The starting design is an antibody Fv that sits across a helical face and a neighbouring loop of its target, a CopG family ribbon-helix-helix protein from Chloroflexota.

Target sequence: MATIRIPGGPRGVLLAKLMTEHNRDSRWRQSGGGIEIEGPRLQLDRWMVEEAYWPGSSPNAVVVDRFMRHFVRADPKTVRLASPERIIVEEEPESEQPLLVRFPATLKARLATVAEALSMSQNELVVRAVEDLVSFAEEITRRPPIGE

Starting design: VH: DVQLQESGPSLVKPSQTLSLTCSVTGDSIANRQWSWIRKFPGNRLEYMGYVWDEEDIYYNPSLKSRISITRDTSKNQYYLDLNSVTTEDTATYYCANGFLDYWGQGTLVTVSA VL: DIVLTQSPATLSVTPGNSVSLSCRASQSVLIALHWYQQKSHESPRLLIKFASRLASGIPSRFSGSGSGTDFTLSINSVETEDFGMYFCQQDLSLPPTFGGGTKLEIK

Modelled complex:
């Protein structure tokens, strides 16, 4: 879940309600003196901020821009767009971590042959094989000892 | 389109627990807020509470010691339990989504000896 | 709790005429005020959200205005299908609360 944090108080509650109205599968809660909105993807539009904080007026663009930049918090890794008009956050796909693996020469050749036959990269094939092994091992280590 | 439907008994005796089910179709109940509201004789509406998940539940303080709202995502249902009812709990009970723009058709529950 | 006071309690109108319904909050709800229609033997139907935004599928003869504590629902050229109860509802503060309703009836 991605999150956006905004200031608390009645106007913050209104902003959170406008955000959850316009962002599917989102919710908000009071947390740590502020408000946290969470969801798979959150879009905060300038008009929501204007409606909550400056209803029925035409606020100075610098003031609204300052609010967007300084009082709206998100994890930088989740930010997909950040502009004076719109902030979009979305949960990040799982990151890849490098691992150097050394294969015996004959196994490496077999890996390359099988990967080509399956129309997969060698990386994809190795990851798939390791996922299967890890899942199987986790299943075994969760079970009671043999003889139960 | 989301549709909600209440089900449960229409008559409950005083001191018993009123138990209702809301069945939701057209969308999953997971990751959304779901509410219970009741309408008394005389057209007074009262918001009773909501459930999002087991860590995010709200109960109206007027009902907090008597009310429980739970869910079962595998059945796509959520539930109302109101303990120790009196004749003052006679009302039409509605389930609704968090924004109160989709409502069930309502079920009248009468509390009578 | 925030008390919403609706007036008048009953409003009689001839179809074709226009009406305004009042909702007054005991403290500011900003624009977190919503309007519902409920006809006999039906569930409430959302008409107006956030004081002035027309809900999906609602005819444009309905409109809302106000902010803070004083709110108005207006119906231009009332139609026979418009008769029934009208409720305002606030959700800025927990618990959300409803007004006592205005009954719109044929004159």

Every structure and outcome here is a computed prediction, and none has been measured in an experiment. Binder residues are marked HC for the heavy chain or LC for the light chain, and are numbered sequentially along each chain.

The light chain covers the helices. LC L30, I31, F50 and L92 gather around target L14, and LC R53 rests against target W47. LC D91 pairs with target K17, and LC K49 with target E21, which HC F99 also touches. The other heavy-chain contacts lie on the stretch from target R24 to R27, where HC D27 forms a salt bridge with R24, HC R32 with D25, and HC D53 and D56 with R27.

Each variant is built from the best design so far, the incumbent, and compared with it.

The first variant is HC F99H + LC L30W. In CDR-H3, HC F99 lies against target T20 and E21, while LC L30 in CDR-L1 touches target P10, R11 and L14. The pair is far inferior by the score. No reliable binding pose emerges, so there are no new contacts to read. Histidine is more polar than phenylalanine and tryptophan much bulkier than leucine, and either could upset the fit against the helix.

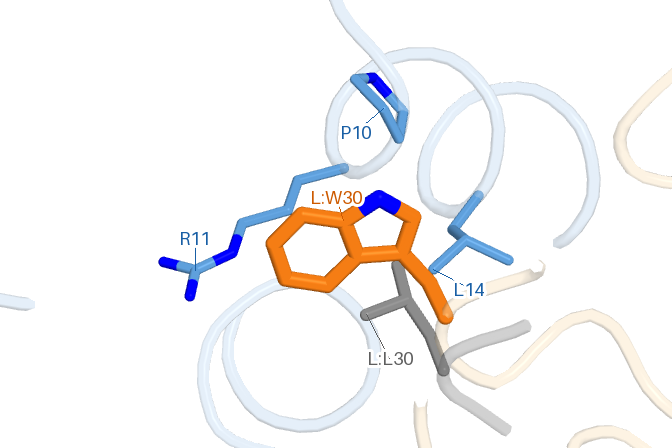
LC L30W beside target P10, R11 and L14, with the old side chain in gray, the new one in orange and target residues in blue. Throughout, dashed lines are the polar contacts of just the one model drawn; the discussion ignores those that don't recur across predictions.

Next comes LC K49G + D91G + L92P. LC K49 is the framework lysine paired with target E21. In CDR-L3, LC D91 holds target K17 through a salt bridge and a backbone hydrogen bond, and LC L92 covers target P10, V13 and L14. By the score, this variant is far inferior, and its placement on the target is uncertain. Glycine cannot replace either charge pair and proline may distort the loop, though these possible costs cannot be separated.

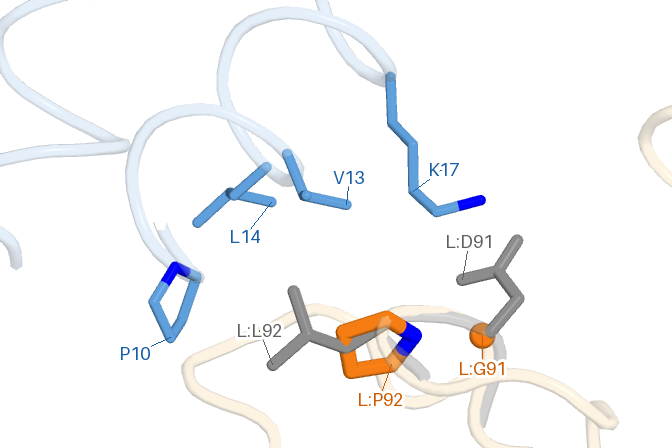
LC L92P and D91G, overlaid on the incumbent's pose, with target P10, V13, L14 and K17.

HC F99Y + LC D91L + LC L92I changes the ring on target T20 and E21, the aspartate on target K17 and the leucine on target P10, V13 and L14. The result is far inferior to the incumbent by the score. The model does not settle on a pose. Chemically, the sharpest change is LC D91L, which would offer a positively charged lysine a hydrocarbon in place of an acid.

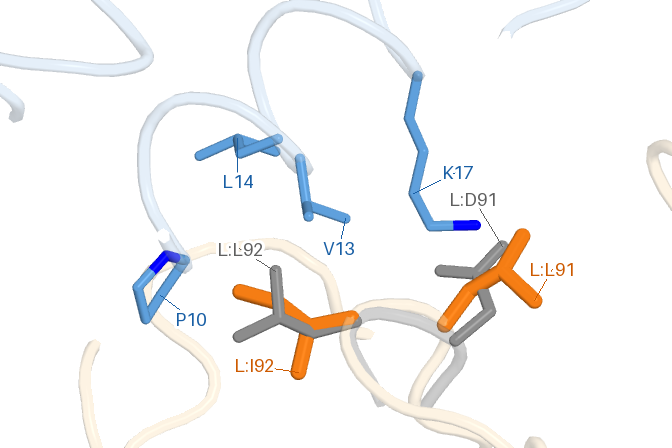
LC L92I and D91L near target P10, V13, L14 and K17, laid onto the incumbent's pose.

In LC R53K + D91Q + L92I, the same CDR-L3 partners of target K17 and its nearby nonpolar patch change along with the CDR-L2 arginine on target W47. This combination is also far inferior by the score, with no dependable pose. Glutamine can hydrogen-bond but has no charge, so losing the salt bridge to target K17 is a plausible cause. However, every replacement of LC D91 has come with a replacement of LC L92, which could matter just as much.

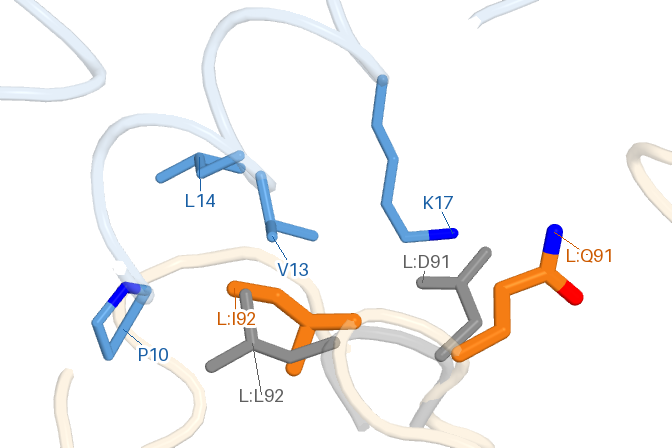
LC L92I and D91Q superposed on the incumbent's pose, with target P10, V13, L14 and K17.

HC N31R + R32Y + D53E alters the side facing the target loop. HC N31 touches target D25, HC R32 pairs with that same aspartate while lying near the like-charged target R24, and HC D53 pairs with target R27. The variant is inferior by the score. Its contacts cannot be assigned with confidence. An arginine moved one position along may not recover the bridge to target D25, and the longer glutamate may meet target R27 less well.

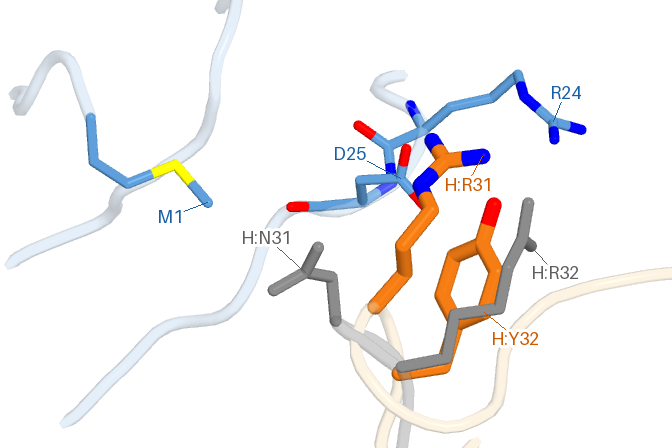
HC R32Y and N31R, overlaid on the incumbent's pose, with target M1, R24 and D25.

Another heavy-chain variant is HC N31S + W52F + E54K. HC N31 rests on target D25, HC W52 in CDR-H2 spans target D25, S26 and R27, and HC E54 has no persistent contact with the target. This one is superior by the score and becomes the incumbent, carrying all three substitutions forward. HC S31 still touches target D25, the smaller ring of HC F52 keeps only target R27, and HC K54 finds no steady partner. These contacts do not explain the gain. The charge reversal at HC position 54 might act at a distance, but its effect is not isolated.

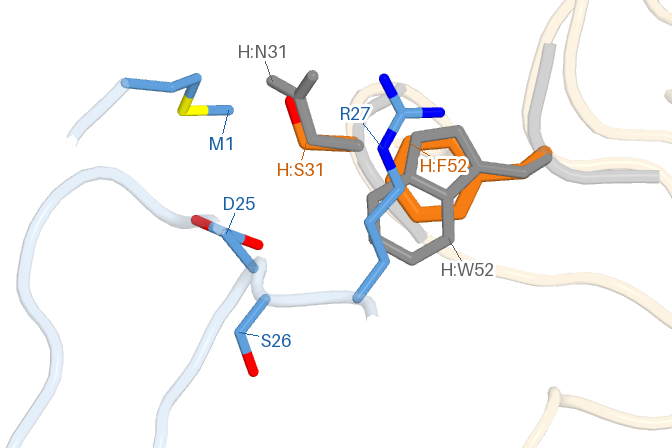
HC W52F and N31S beside target M1, D25, S26 and R27.

On this background comes HC R32G + LC L92F. The arginine lies against target R24 and pairs with D25, and the leucine here touches target P10 and V13. By the score, the variant is far inferior to the new incumbent. No trustworthy pose is predicted. Glycine gives up the salt bridge and may loosen CDR-H1, while phenylalanine may be too large for the leucine's place on the helix.

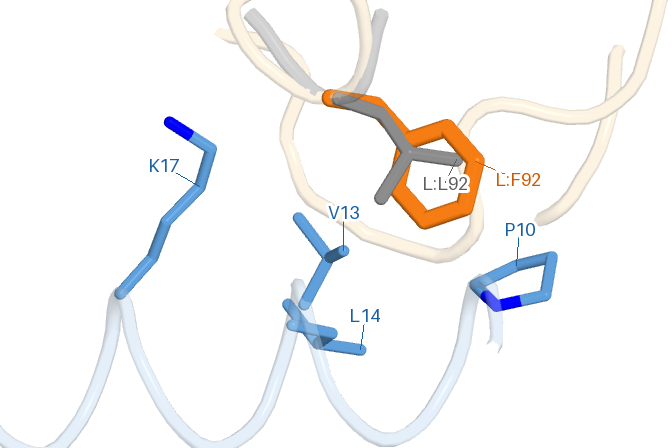
LC L92F laid onto the incumbent's pose, with target P10, V13, L14 and K17.

HC F52L + HC F99Y + LC F50P replaces three phenylalanines. HC F52 touches target R27, HC F99 touches target T20 and E21, and LC F50 in CDR-L2 nestles among target L14, K17, L18 and E21. The outcome is far inferior by the score, and the binding geometry is unresolved. Trading the broad ring of LC F50 for a small, backbone-constraining proline is a likely cost, although the heavy-chain substitutions may contribute.

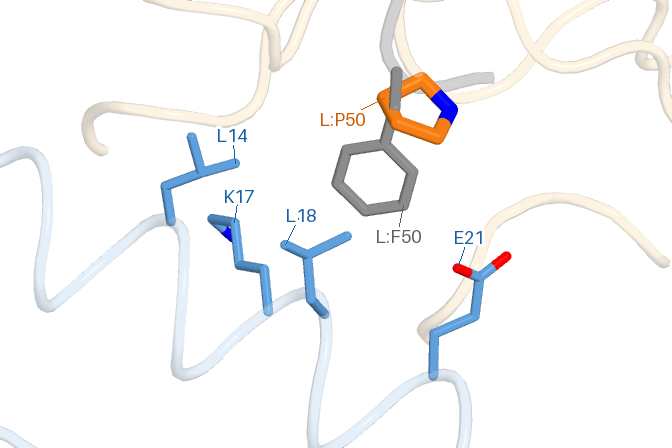
LC F50P superposed on the incumbent's pose, among target L14, K17, L18 and E21.

HC S31N + HC F52L + LC A32G changes the serine on target D25, the ring on target R27 and an alanine that only grazes target L14. It proves far inferior by the score. Its pose is too uncertain to interpret. Both variants containing HC F52L fare badly, which would fit a preference for a flat aromatic face against target R27, but neither tests that substitution alone.

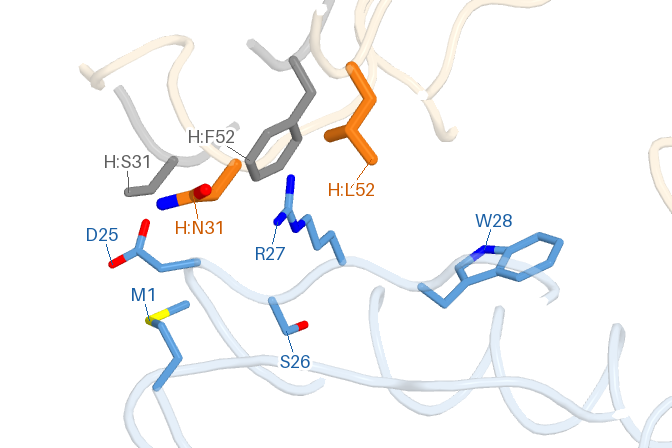
HC F52L and S31N with target M1, D25, S26, R27 and W28.

LC L30I + F50G alters neighbours of target L14: the leucine also reaches target P10 and R11, and the phenylalanine reaches target K17, L18 and E21. Against the incumbent, the pair is far inferior by the score, and the model cannot place it reliably. Isoleucine keeps leucine's size with different branching, whereas glycine removes the whole side chain, so the missing ring is the more natural suspect.

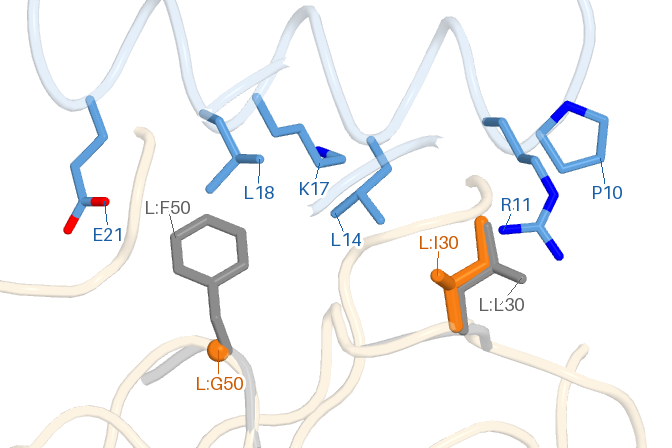
LC L30I and F50G, overlaid on the incumbent's pose, with target P10, R11, L14, K17, L18 and E21.

With HC R32W + LC A32P, the substitutions fall on the arginine beside target R24 and D25 and the alanine at the edge of target L14. This variant is far inferior by the score and lacks a well-defined pose. Tryptophan would relieve any repulsion from target R24, but like tyrosine and glycine before it, it cannot form a salt bridge with target D25. Proline could also bend CDR-L1 out of shape.

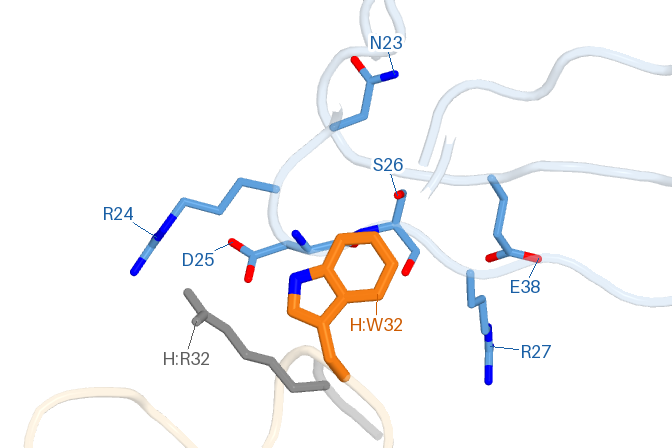
HC R32W laid onto the incumbent's pose, with target N23, R24, D25, S26, R27 and E38.

HC F52W + D101Y returns the ring on target R27 to tryptophan and replaces a CDR-H3 aspartate that makes no lasting target contact. By the score it is superior, and both substitutions pass into the new incumbent. HC W52 again spreads over target D25, S26 and R27, while HC Y101 lies against target E21 and hydrogen-bonds to it. Tyrosine plausibly suits this spot because it reaches farther than aspartate and offers the glutamate a hydroxyl in place of another negative charge. The wider tryptophan contact may help too, so the credit cannot be assigned to either alone.

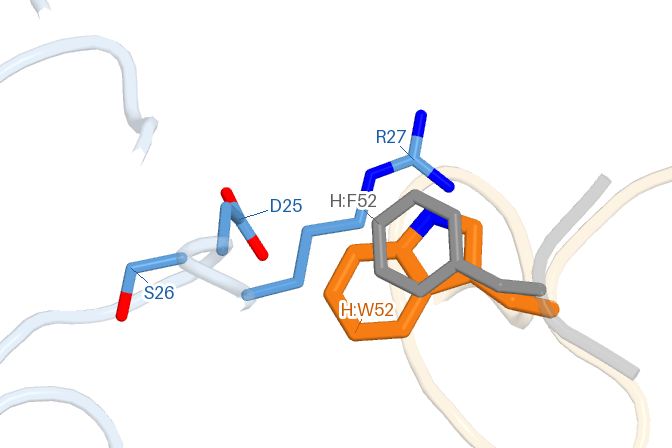
HC F52W beside target D25, S26 and R27.

In HC S31N + LC I31T, the serine on target D25 reverts to asparagine, and threonine replaces an isoleucine lying against target L14 and E51. The variant is superior by the score and takes over as incumbent with both substitutions. HC N31 keeps the contact with target D25. LC T31 no longer leans on target L14 but hydrogen-bonds to target E51, and the unchanged LC R53 gains a salt bridge to that same glutamate. A small polar side chain probably suits this acidic edge better than a hydrocarbon does, although the heavy-chain reversion could share in the gain.

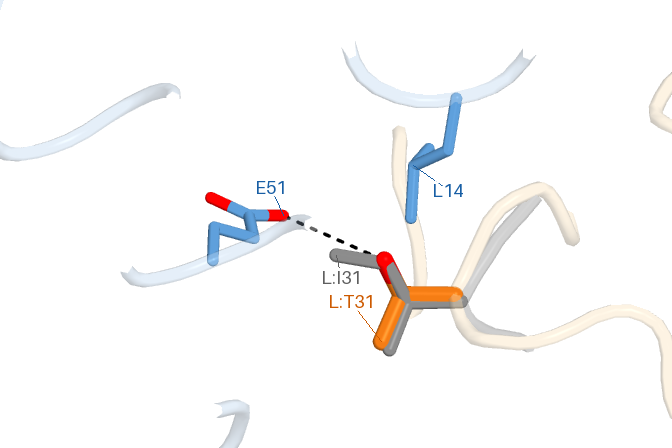
LC I31T with target L14 and E51.

HC R32H + LC T31W + LC L92Y changes the arginine at target R24 and D25, the threonine bonded to target E51 and the leucine on target P10, V13 and L14. The combination is far inferior by the score. No reliable pose shows where the new rings go. Histidine is mostly uncharged at neutral pH and so is probably a poor stand-in for arginine, and the large light-chain aromatics may crowd the helices.

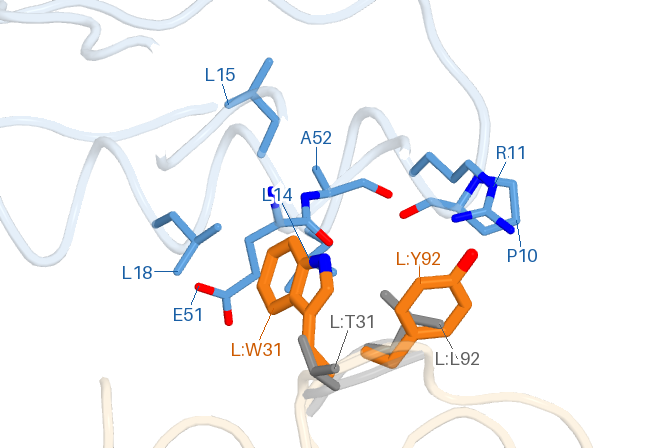
LC L92Y and T31W, superposed on the incumbent's pose, with target P10, R11, L14, L15, L18, E51 and A52.

HC Y101R + LC L30F replaces the tyrosine bonded to target E21 and the leucine on target P10, R11 and L14. By the score, it is far inferior to the incumbent. Although arginine looks like a natural partner for glutamate, HC R101 makes no steady target contact. LC F30 keeps target P10 and R11 but loses L14, and LC L92 loses its contact with L14 as well. Elsewhere, HC W52 picks up a contact with target D25 that is absent from this incumbent. The lost hydrogen bond and the thinner packing around target L14 are both plausible causes.

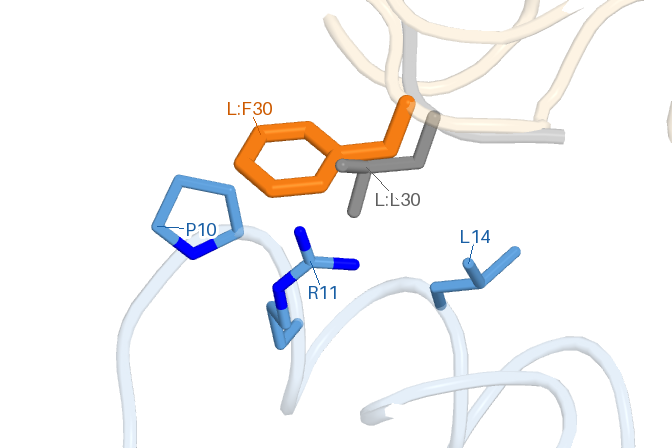
LC L30F beside target P10, R11 and L14.

The best design overall is therefore the incumbent established by HC S31N + LC I31T. It is far superior to the starting design by the score, and its interface is predicted with confidence. Because HC N31 and W52 have both been restored, its net substitutions are HC E54K + HC D101Y + LC I31T.

Final design: VH: DVQLQESGPSLVKPSQTLSLTCSVTGDSIANRQWSWIRKFPGNRLEYMGYVWDKEDIYYNPSLKSRISITRDTSKNQYYLDLNSVTTEDTATYYCANGFLYYWGQGTLVTVSA VL: DIVLTQSPATLSVTPGNSVSLSCRASQSVLTALHWYQQKSHESPRLLIKFASRLASGIPSRFSGSGSGTDFTLSINSVETEDFGMYFCQQDLSLPPTFGGGTKLEIK

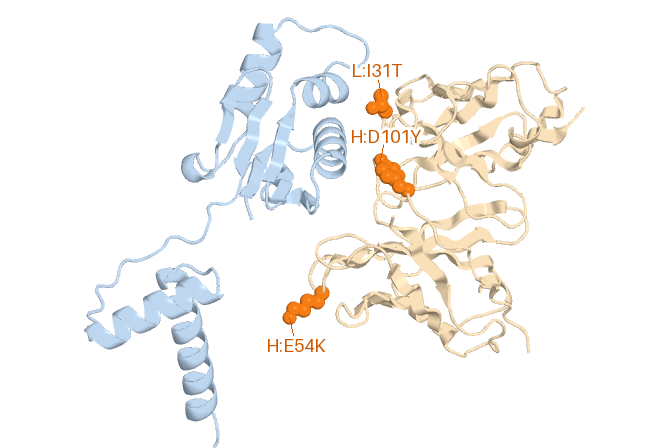
The whole final complex, with the target in pale blue, the binder in pale orange and the side chains of HC E54K, HC D101Y and LC I31T as orange spheres.

For this target, the predictions favor a nonpolar centre ringed by well-matched polar partners. At the centre, LC L30, F50 and L92 cover target L14 and its neighbours with medium-sized aliphatic side chains and an aromatic ring, while HC F99 lies on target T20 and E21. Around them, the favored design places acids opposite the target's bases: LC D91 at K17, HC D27 at R24, and HC D53 and D56 at R27. It places bases opposite the target's acids: HC R32 at D25, LC K49 at E21 and LC R53 at E51. An aromatic residue at HC position 52 covers target R27, and the hydroxyls of HC Y101 and LC T31 supply hydrogen bonds to target E21 and E51, respectively. HC K54 is retained without any clear interface role.

The predictions disfavor variants that remove the charge of LC D91 or HC R32, put bulky rings at LC positions 30, 31 or 92, or introduce glycine or proline into the contacting loops. Those lessons come from combined substitutions, so the blame on any single one remains an inference. Opposite charge alone does not guarantee a contact either, as HC R101 shows. What the predictions favor is keeping the central packing and salt bridges intact while adding hydrogen-bond donors that can reach the target's glutamates.